Designing a minibinder against N-(5'-phosphoribosyl)anthranilate isomerase

The site on this Bacillaceae enzyme poses a mixed chemical problem. Nonpolar side chains lie among acids, lysines and hydroxyl groups on a largely helical surface, so a binder has to cover the greasy parts while offering polar groups some replacement for the water it displaces.

Target sequence: MTVPKLKLCGLHSLDDVVTVAESSADYAGFVMAESRRRVSPETVKIWLDTCPLPGKKIAVLFVNAPLEEIKRAVEIVNPDIIQLHGDETVRDLENIKKTTGREIWKAVPHDTKTLEKMKQYEAADGFIVDAKVKGARGGTGQQFDWSHVPGYVSFGKEHGIPVLIAGGVNPGNAGELVSFHPWGVDVSSGIEKEGKKDKSLVMEMEKRLNSNENHVSR

Starting binder: MFLSSSDRSRTRRRLRVALRLVRYMARHPLPGTPEVFEELFEIFKEVFREGVDPEDRREAREALEALLQARKNDPDFPPRYVEKLEALIRYL

Structure prediction before any mutation:
């Protein structure tokens, strides 16, 4: 009997950090790649020193970043997880893991080759399966066909590693996703209002993720 | 200006966030991040436009005065932020 793990990603203000601190989320994510949500390692350090997140793991997200940029962010922020959301190769991932000593989560787009790709990343400590959108890399707010989620859950169980489902997750569709029993969900825009993490939407997300534990409703 | 119950809650939350940042800055050097200062000043600007009760206003003044005292003679603290702090304190 397991409630899915909750990752809230794309925190980009002190208000966002406070919202997540007040939540039951298991992971807090910060984007350090080009994005409207991009934040510097120095800013994140100030926010986390101002508003610690006890009991939550910190993830920092990169897209095809040079190793030296990743090392610098690790030195400043001291994150638990490095999320690689670009075209990083198996060798890139191995080198980043060896050099930083951190858990590495690899984001992969959902498509017919996703499981084959995941198998190639033997050194990955976790995966985020995200919706594929024409001309964009994940994080677009669209969902993929979740009838494929059980295959990703089985992969995670077989290999003993986290596999999170991302892409378009929000309080309105979370109940459907929970019915496939994901290990965890990764939410960004789906709990935002006017570009900021919204406490009411986070609370509703938490309720939807817990609904399967007490009384299942559709 | 009269705020709804929901608006007053949001205003107080934002003030709490700003005060935590002010107190942090009073105790710690800031590693060259003018964006954090601009975030701080925007929060205060918005909160005071929406209105705060006298006790919250007093708490804000005290926290800003402590920050000013800690940093006004700090050579690594930009002079224009000293001026902005002084202006905020006079406004309160």
């Amino acid at each position: 009997m397991t409630v899915p793990k909750l990752k809230l990603c794309g925190l980009h203000s002190l208000d966002d950090v406070v919202t997540v601190a007040e939540s039951s989320a298991d992971y807090a994510g910060f984007v350090m790649a080009e994005s409207r949500r991009r934040v510097s390692p120095e800013t994140v350090k100030i926010w986390l020193d101002t508003c610690p997140l006890p009991g939550k793991k910190i993830a920092v997200l990169f897209v095809n970043a040079p190793l030296e940029e990743i090392k610098r962010a690790v030195e400043i922020v001291n994150p638990d997880i490095i999320q690689l959301h670009g075209d990083e190769t198996v060798r890139d991932l191995e080198n980043i893991k060896k050099t930083t000593g951190r858990e590495i989560w690899k984001a992969v787009p959902h498509d017919t080759k996703t499981l084959e790709k995941m198998k190639q990343y033997e050194a990955a400590d976790g995966f985020i399966v995200d919706a594929k959108v024409k001309g964009a890399r994940g994080g677009t707010g669209q969902q993929f066909d979740w009838s494929h989620v059980p295959g990703y859950v089985s992969f995670g169980k077989e290999h003993g590693i986290p596999v999170l489902i991302a892409g378009g997750v929000n309080p309105g569709n979370a109940g459907e996703l929970v019915s496939f029993h994901p290990w965890g969900v990764d939410v960004s825009s789906g709990i935002e209002k006017e570009g900021k993490k919204d406490k009411s939407l986070v609370m509703e997300m938490e309720k939807r993720l817990n609904s399967n534990e007490n009384h299942v409703s559709r | 200006m009269f705020l709804s119950s929901s608006d007053r809650s949001r205003t107080r939350r934002r003030l709490r966030v700003a005060l935590r940042l002010v107190r942090y800055m009073a105790r710690h050097p800031l590693p060259g991040t003018p964006e954090v200062f601009e975030e701080l000043f925007e929060i205060f600007k918005e909160v005071f436009r929406e209105g705060v009760d006298p006790e919250d206003r007093r708490e804000a003044r005290e926290a800003l005065e402590a920050l000013l005292q800690a940093r006004k003679n700090d050579p690594d603290f930009p002079p224009r932020y000293v001026e902005k702090l002084e202006a905020l304190i006079r406004y309160l």

All structures here are computed, and the effect of each edit is deduced from how a model rates the predicted interface, with nothing measured. Each trial edits the baseline, meaning the best design so far, and is compared with it.

Trial 1. With phenylalanine in place of Arg10 and arginine in place of Tyr24, both on the binder's first helix, predicted affinity is higher. Arg10 has no lasting contact, whereas Phe10 grazes the target's Val18, Thr19, Glu22 and Lys199. Arg24 rests on target Ile46 and Asp49 as the tyrosine does, but turns a hydrogen bond to Asp49 into a salt bridge. Either edit could be responsible, and both enter the baseline.

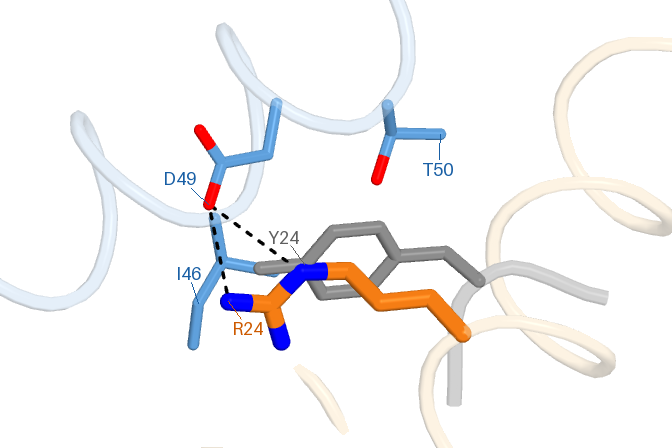
Arginine in place of Tyr24 near target Ile46, Asp49 and Thr50, with the old side chain gray, the new one orange and target residues blue. These views use one predicted model apiece and draw its polar contacts as dashes; a bond that most other predictions lack is treated as absent in the text.

Trial 2. Histidine in place of Arg14, histidine in place of Glu39 and lysine in place of Glu46 are predicted to diminish binding greatly. The model cannot place the variant reliably. Arg14's salt bridge to target Asp15 and Glu39's hydrogen bonds to target Trp47 and the Leu14 backbone are both at stake. Removing Glu46's negative charge from near Asp15 evidently does not compensate.

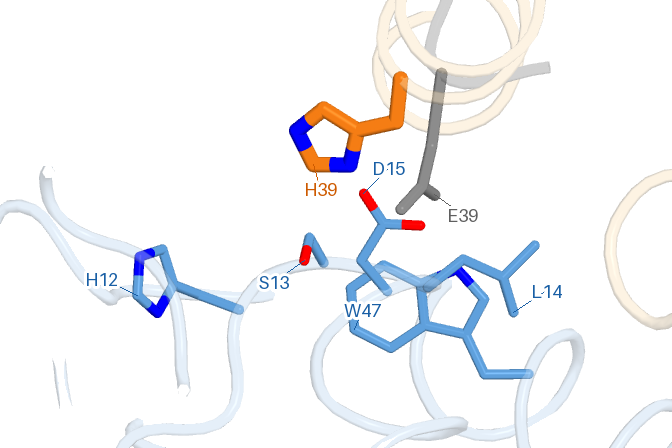
Histidine in place of Glu39, with target His12, Ser13, Leu14, Asp15 and Trp47.

Trial 3. Aspartate in place of Leu21, on the first helix, ranks far worse. The leucine only brushes the target's Leu14, Ile46 and Thr50, yet without it no convincing complex emerges. A carboxylate among these mostly nonpolar neighbours probably sheds water without finding a partner.

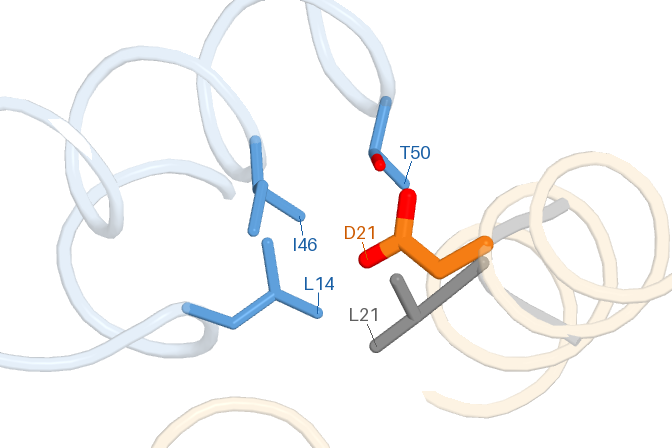
Aspartate in place of Leu21, overlaid on the baseline's pose, with target Leu14, Ile46 and Thr50.

Trial 4. Glutamine in place of Phe10, tyrosine in place of Arg24 and tryptophan in place of Val36 are predicted to be strongly deleterious. The binder's position becomes uncertain. These edits remove the new phenyl ring and the salt bridge to target Asp49, while putting a large ring where the second helix meets target Thr43 and Ile46. Crowding is plausible but is not tested separately.

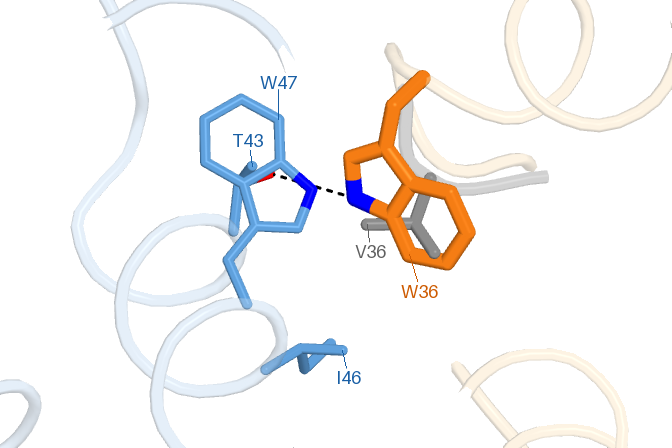
Tryptophan in place of Val36, with target Thr43, Ile46 and Trp47.

Trial 5. With isoleucine in place of Phe10, tyrosine in place of Arg13 and glutamine in place of Leu21, predicted affinity is much lower. There is no dependable pose to inspect. Tyrosine cannot reproduce Arg13's salt bridge to target Glu22, and position 21 again turns polar, so there is more than one likely cause.

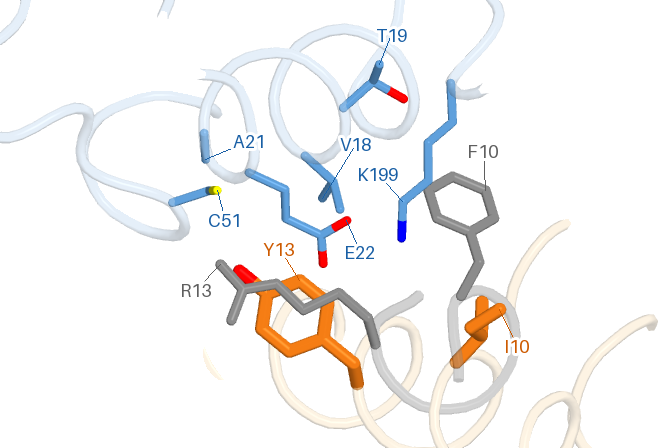
Tyrosine in place of Arg13 and isoleucine in place of Phe10, with target Val18, Thr19, Ala21, Glu22, Cys51 and Lys199.

Trial 6. Leucine in place of Glu39, on the second helix, ranks far worse. Glutamate lies against the target's Ser13, Leu14 and Trp47, hydrogen bonding to the tryptophan and the Leu14 backbone. Leucine's side chain can do no such bonding, and the model finds no secure placement. Despite its greasy neighbours, this position seems to need a polar tip.

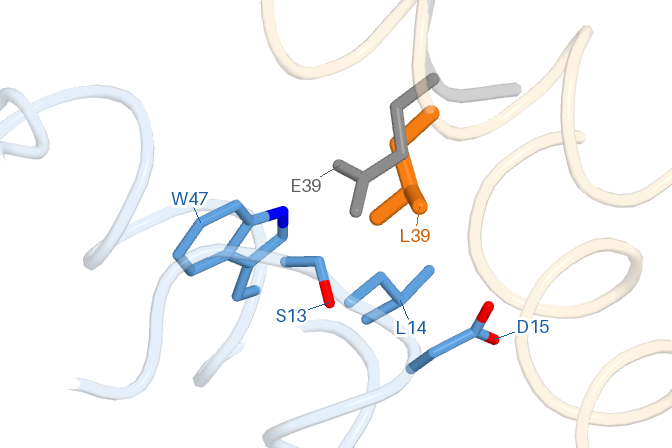
Leucine in place of Glu39, overlaid on the baseline's pose, with target Ser13, Leu14, Asp15 and Trp47.

Trial 7. Glutamine in place of Glu39 is predicted to boost binding. The amide stays against target Ser13 and trades glutamate's hydrogen bonds for one to the His12 backbone. Elsewhere, binder Phe10 settles onto target Thr19 and Lys199, and binder Arg20 onto Thr50, though binder Arg24 leaves Ile46. An uncharged amide may be cheaper to bury while still satisfying the backbone. Gln39 joins the baseline.

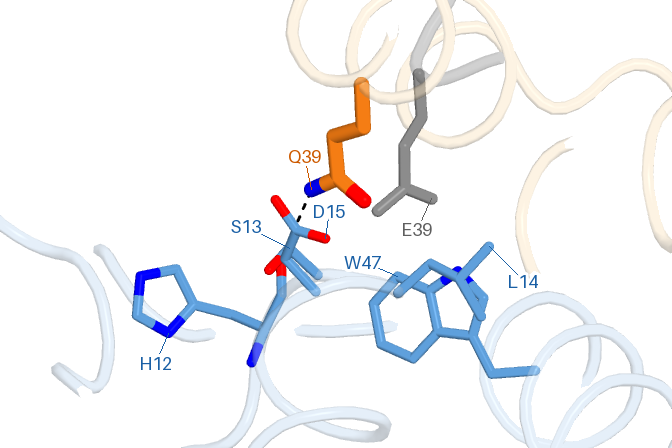
Glutamine in place of Glu39, with target His12, Ser13, Leu14, Asp15 and Trp47.

Trial 8. Aspartate in place of Ser6, lysine in place of Arg14 and asparagine in place of Glu35 are predicted to diminish binding sharply. Asp6 loses serine's hydrogen bond to target Lys199. Lys14 loses the salt bridge to target Asp15 but remains near the like-charged Lys196, suggesting that positive charge alone cannot replace arginine's reach and shape. Asn35 skims target Thr43 as before. The edits' separate costs are unknown.

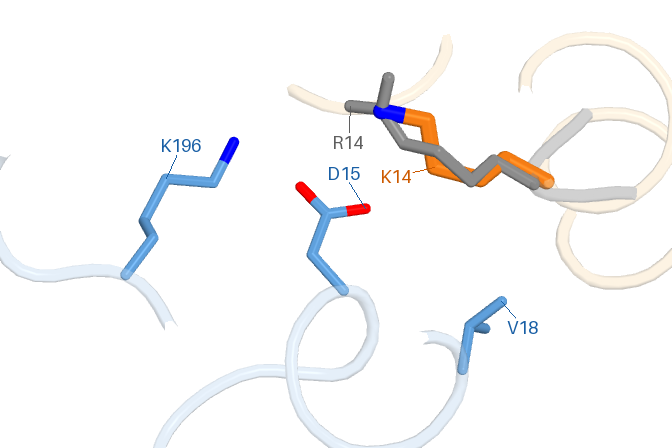
Lysine in place of Arg14, with target Asp15, Val18 and Lys196.

Trial 9. Tyrosine in place of Phe10, phenylalanine in place of Ile43 and aspartate in place of Glu46 are together predicted to be neutral. Tyr10 gains a hydrogen bond to target Thr19 but leaves Val18, and Phe43 keeps contact with target Asp15 but not Leu14. The shorter Asp46 escapes Asp15 while giving up a salt bridge to target Lys196. Gains and losses may cancel, and the baseline stands.

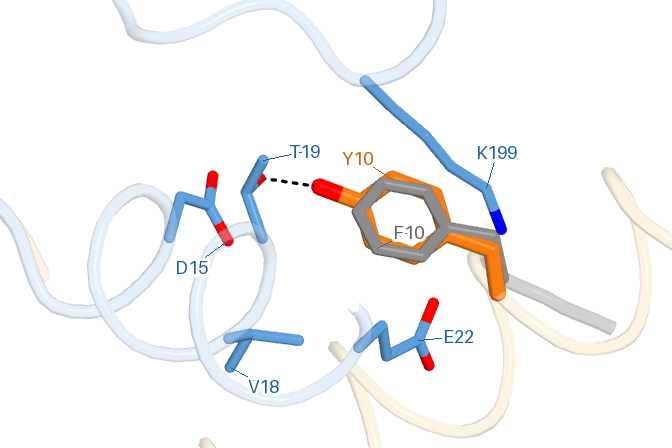
Tyrosine in place of Phe10, with target Asp15, Val18, Thr19, Glu22 and Lys199.

Trial 10. With tyrosine in place of Thr33 and tryptophan in place of Gln39, the design ranks far worse and cannot be docked with confidence. Thr33, in a loop, has only marginal contact with target Thr43, whereas Gln39 bonds to the target's His12 backbone. Given trial 6, losing that small polar group is the likelier cause.

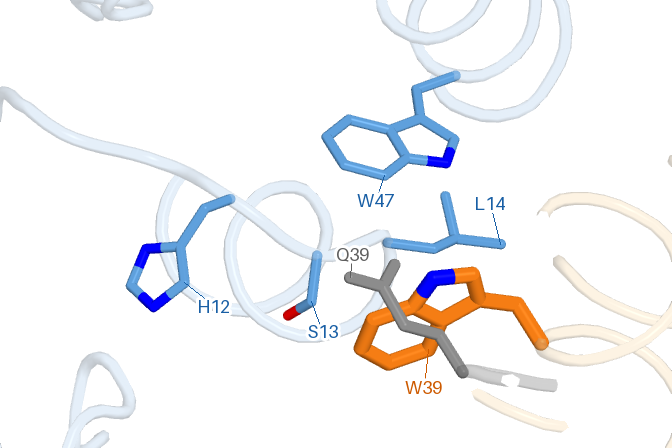
Tryptophan in place of Gln39, with target His12, Ser13, Leu14 and Trp47.

Trial 11. Glutamate in place of Arg20, tyrosine in place of Leu21 and tyrosine in place of Glu35 leave predicted affinity lower. Tyr21 extends leucine's packing to target Trp47 and Thr50, and Tyr35 reaches Trp47 and the His12 backbone. However, Glu20 loses arginine's hydrogen bond to the Thr50 backbone, and binder Arg24 exchanges its Asp49 salt bridge for a backbone hydrogen bond. The added contact apparently does not repay these losses.

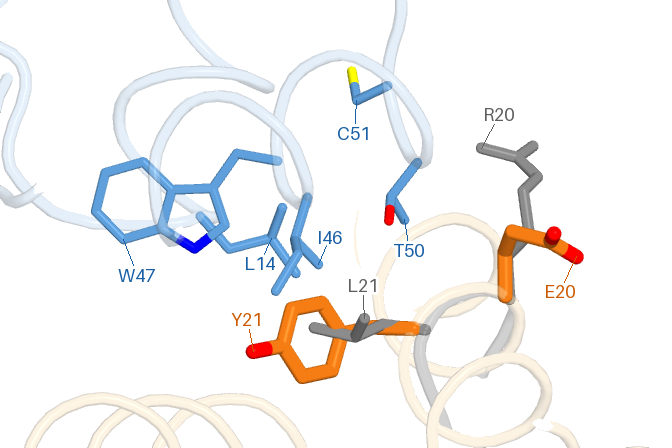
Tyrosine in place of Leu21 and glutamate in place of Arg20, with target Leu14, Ile46, Trp47, Thr50 and Cys51.

Trial 12. Arginine in place of Ser9, alanine in place of Gly32 and arginine in place of Glu62 are predicted to be beneficial. These positions lie in the first helix, a loop and the third helix, respectively. None touches the target consistently before or after, so contacts do not explain the gain. All three are carried forward.

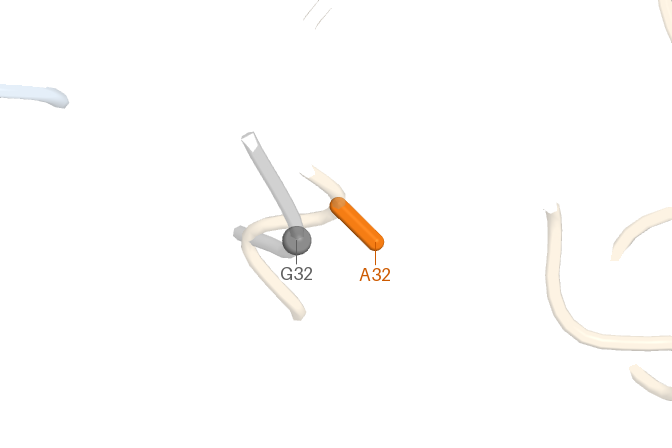
Alanine in place of Gly32, with no target residue near enough to draw.

Trial 13. With tyrosine in place of Phe10 and glutamine in place of Leu21, predicted affinity is far lower. No trustworthy pose remains. Tyr10 is part of a neutral combination in trial 9, so suspicion falls on Gln21, which puts a polar group where leucine covers target Ile46.

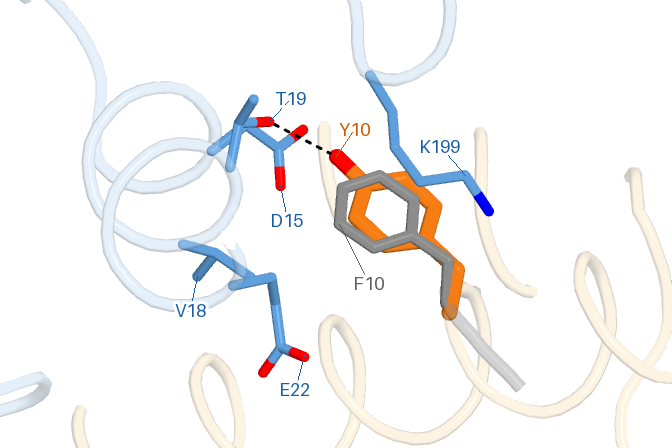
Tyrosine in place of Phe10, with target Asp15, Val18, Thr19, Glu22 and Lys199.

Trial 14. Arginine in place of Asp76 ranks about the same. Neither side chain at this loop position engages the target, which fits the indifference to charge reversal. Binder Arg24 loses a hydrogen bond to the target's Ile46 backbone at no evident cost. The edit is not kept.

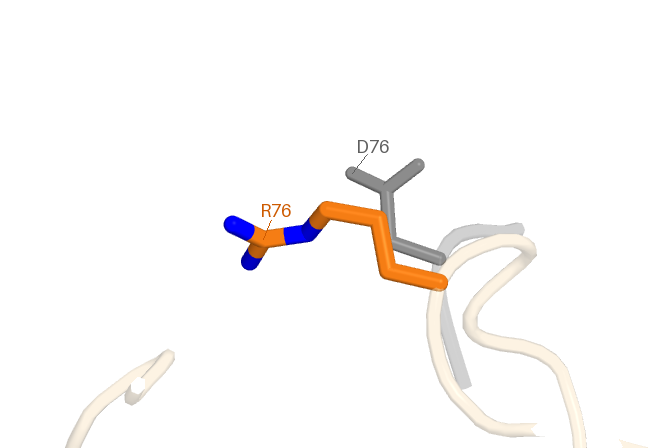
Arginine in place of Asp76, with no target residue near enough to draw.

Trial 15. Threonine in place of both Arg20 and Leu21 is predicted to be severely deleterious. The model no longer settles on a binding arrangement. Threonine is probably too short to inherit either Arg20's bond to the target's Thr50 backbone or Leu21's contact with Ile46, and its branching suits a helix less well.

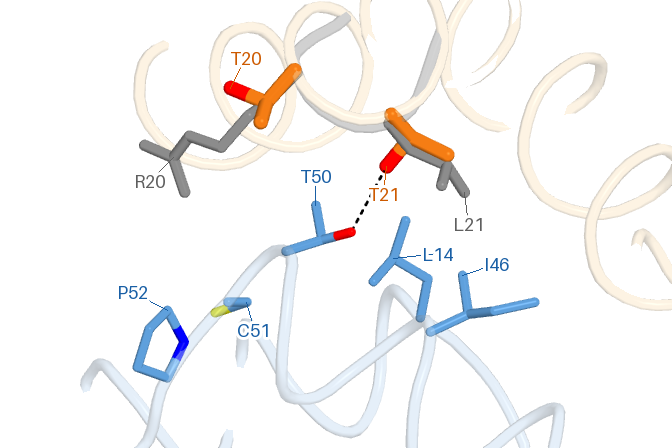
Threonine in place of Leu21 and Arg20, with target Leu14, Ile46, Thr50, Cys51 and Pro52.

Trial 16. Asparagine in place of Gln39 ranks better. The shorter amide keeps contact with target Ser13, leaves Trp47, and moves its hydrogen bond from the backbone of His12 to that of Leu14. Binder Glu35 also gains a hydrogen bond to target Ser40. The shorter reach may let the second helix sit more comfortably, and Asn39 is kept.

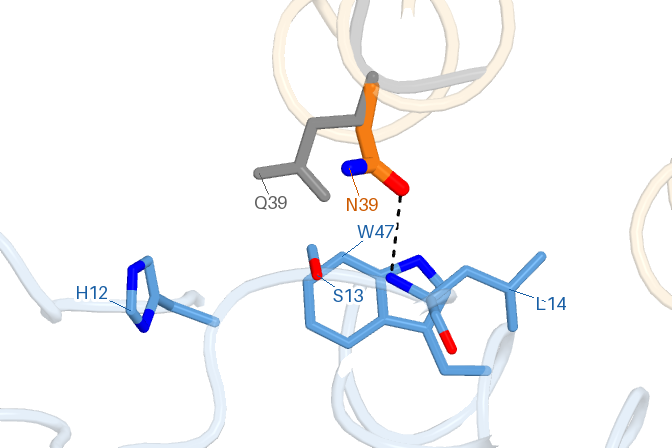
Asparagine in place of Gln39, with target His12, Ser13, Leu14 and Trp47.

This design is the best overall, ranking far better than the start, and its interface is predicted with confidence. It carries Arg9, Phe10, Arg24, Ala32, Asn39 and Arg62.

Final binder: MFLSSSDRRFTRRRLRVALRLVRRMARHPLPATPEVFENLFEIFKEVFREGVDPEDRREARRALEALLQARKNDPDFPPRYVEKLEALIRYL

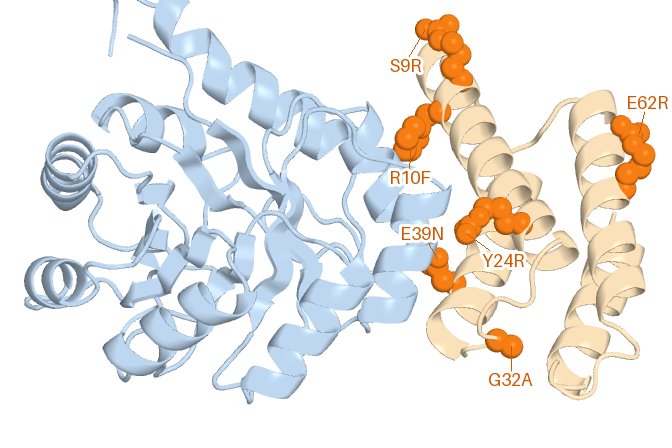
The whole final complex, with the target pale blue, the binder pale orange and side chains that differ from the start as orange spheres.

The predictions favor a nonpolar centre with well-matched polar edges. Binder Val17, Leu21, Val36 and Ile43 cover the patch around target Leu14, Val18 and Ile46, while Phe10 lays a ring across Val18, Thr19, Glu22 and Lys199. Around them, binder arginines 13, 14 and 24 pair with target Glu22, Asp15 and Asp49, respectively, and Arg20 bonds to the Thr50 backbone. Binder Ser6 and Asp7 hold target Lys199, Glu46 pairs with Lys196, and Glu35 bonds to Ser40 and Thr43.

The clearest preferences, backed by single edits, are a small neutral amide at binder position 39, able to bond to the target's backbone, and leucine over aspartate at 21. The predictions argue against greasy or aromatic side chains at 39 and polar ones at 21 and, less certainly because those edits come in groups, against bulk at 36 or giving up the interface arginines.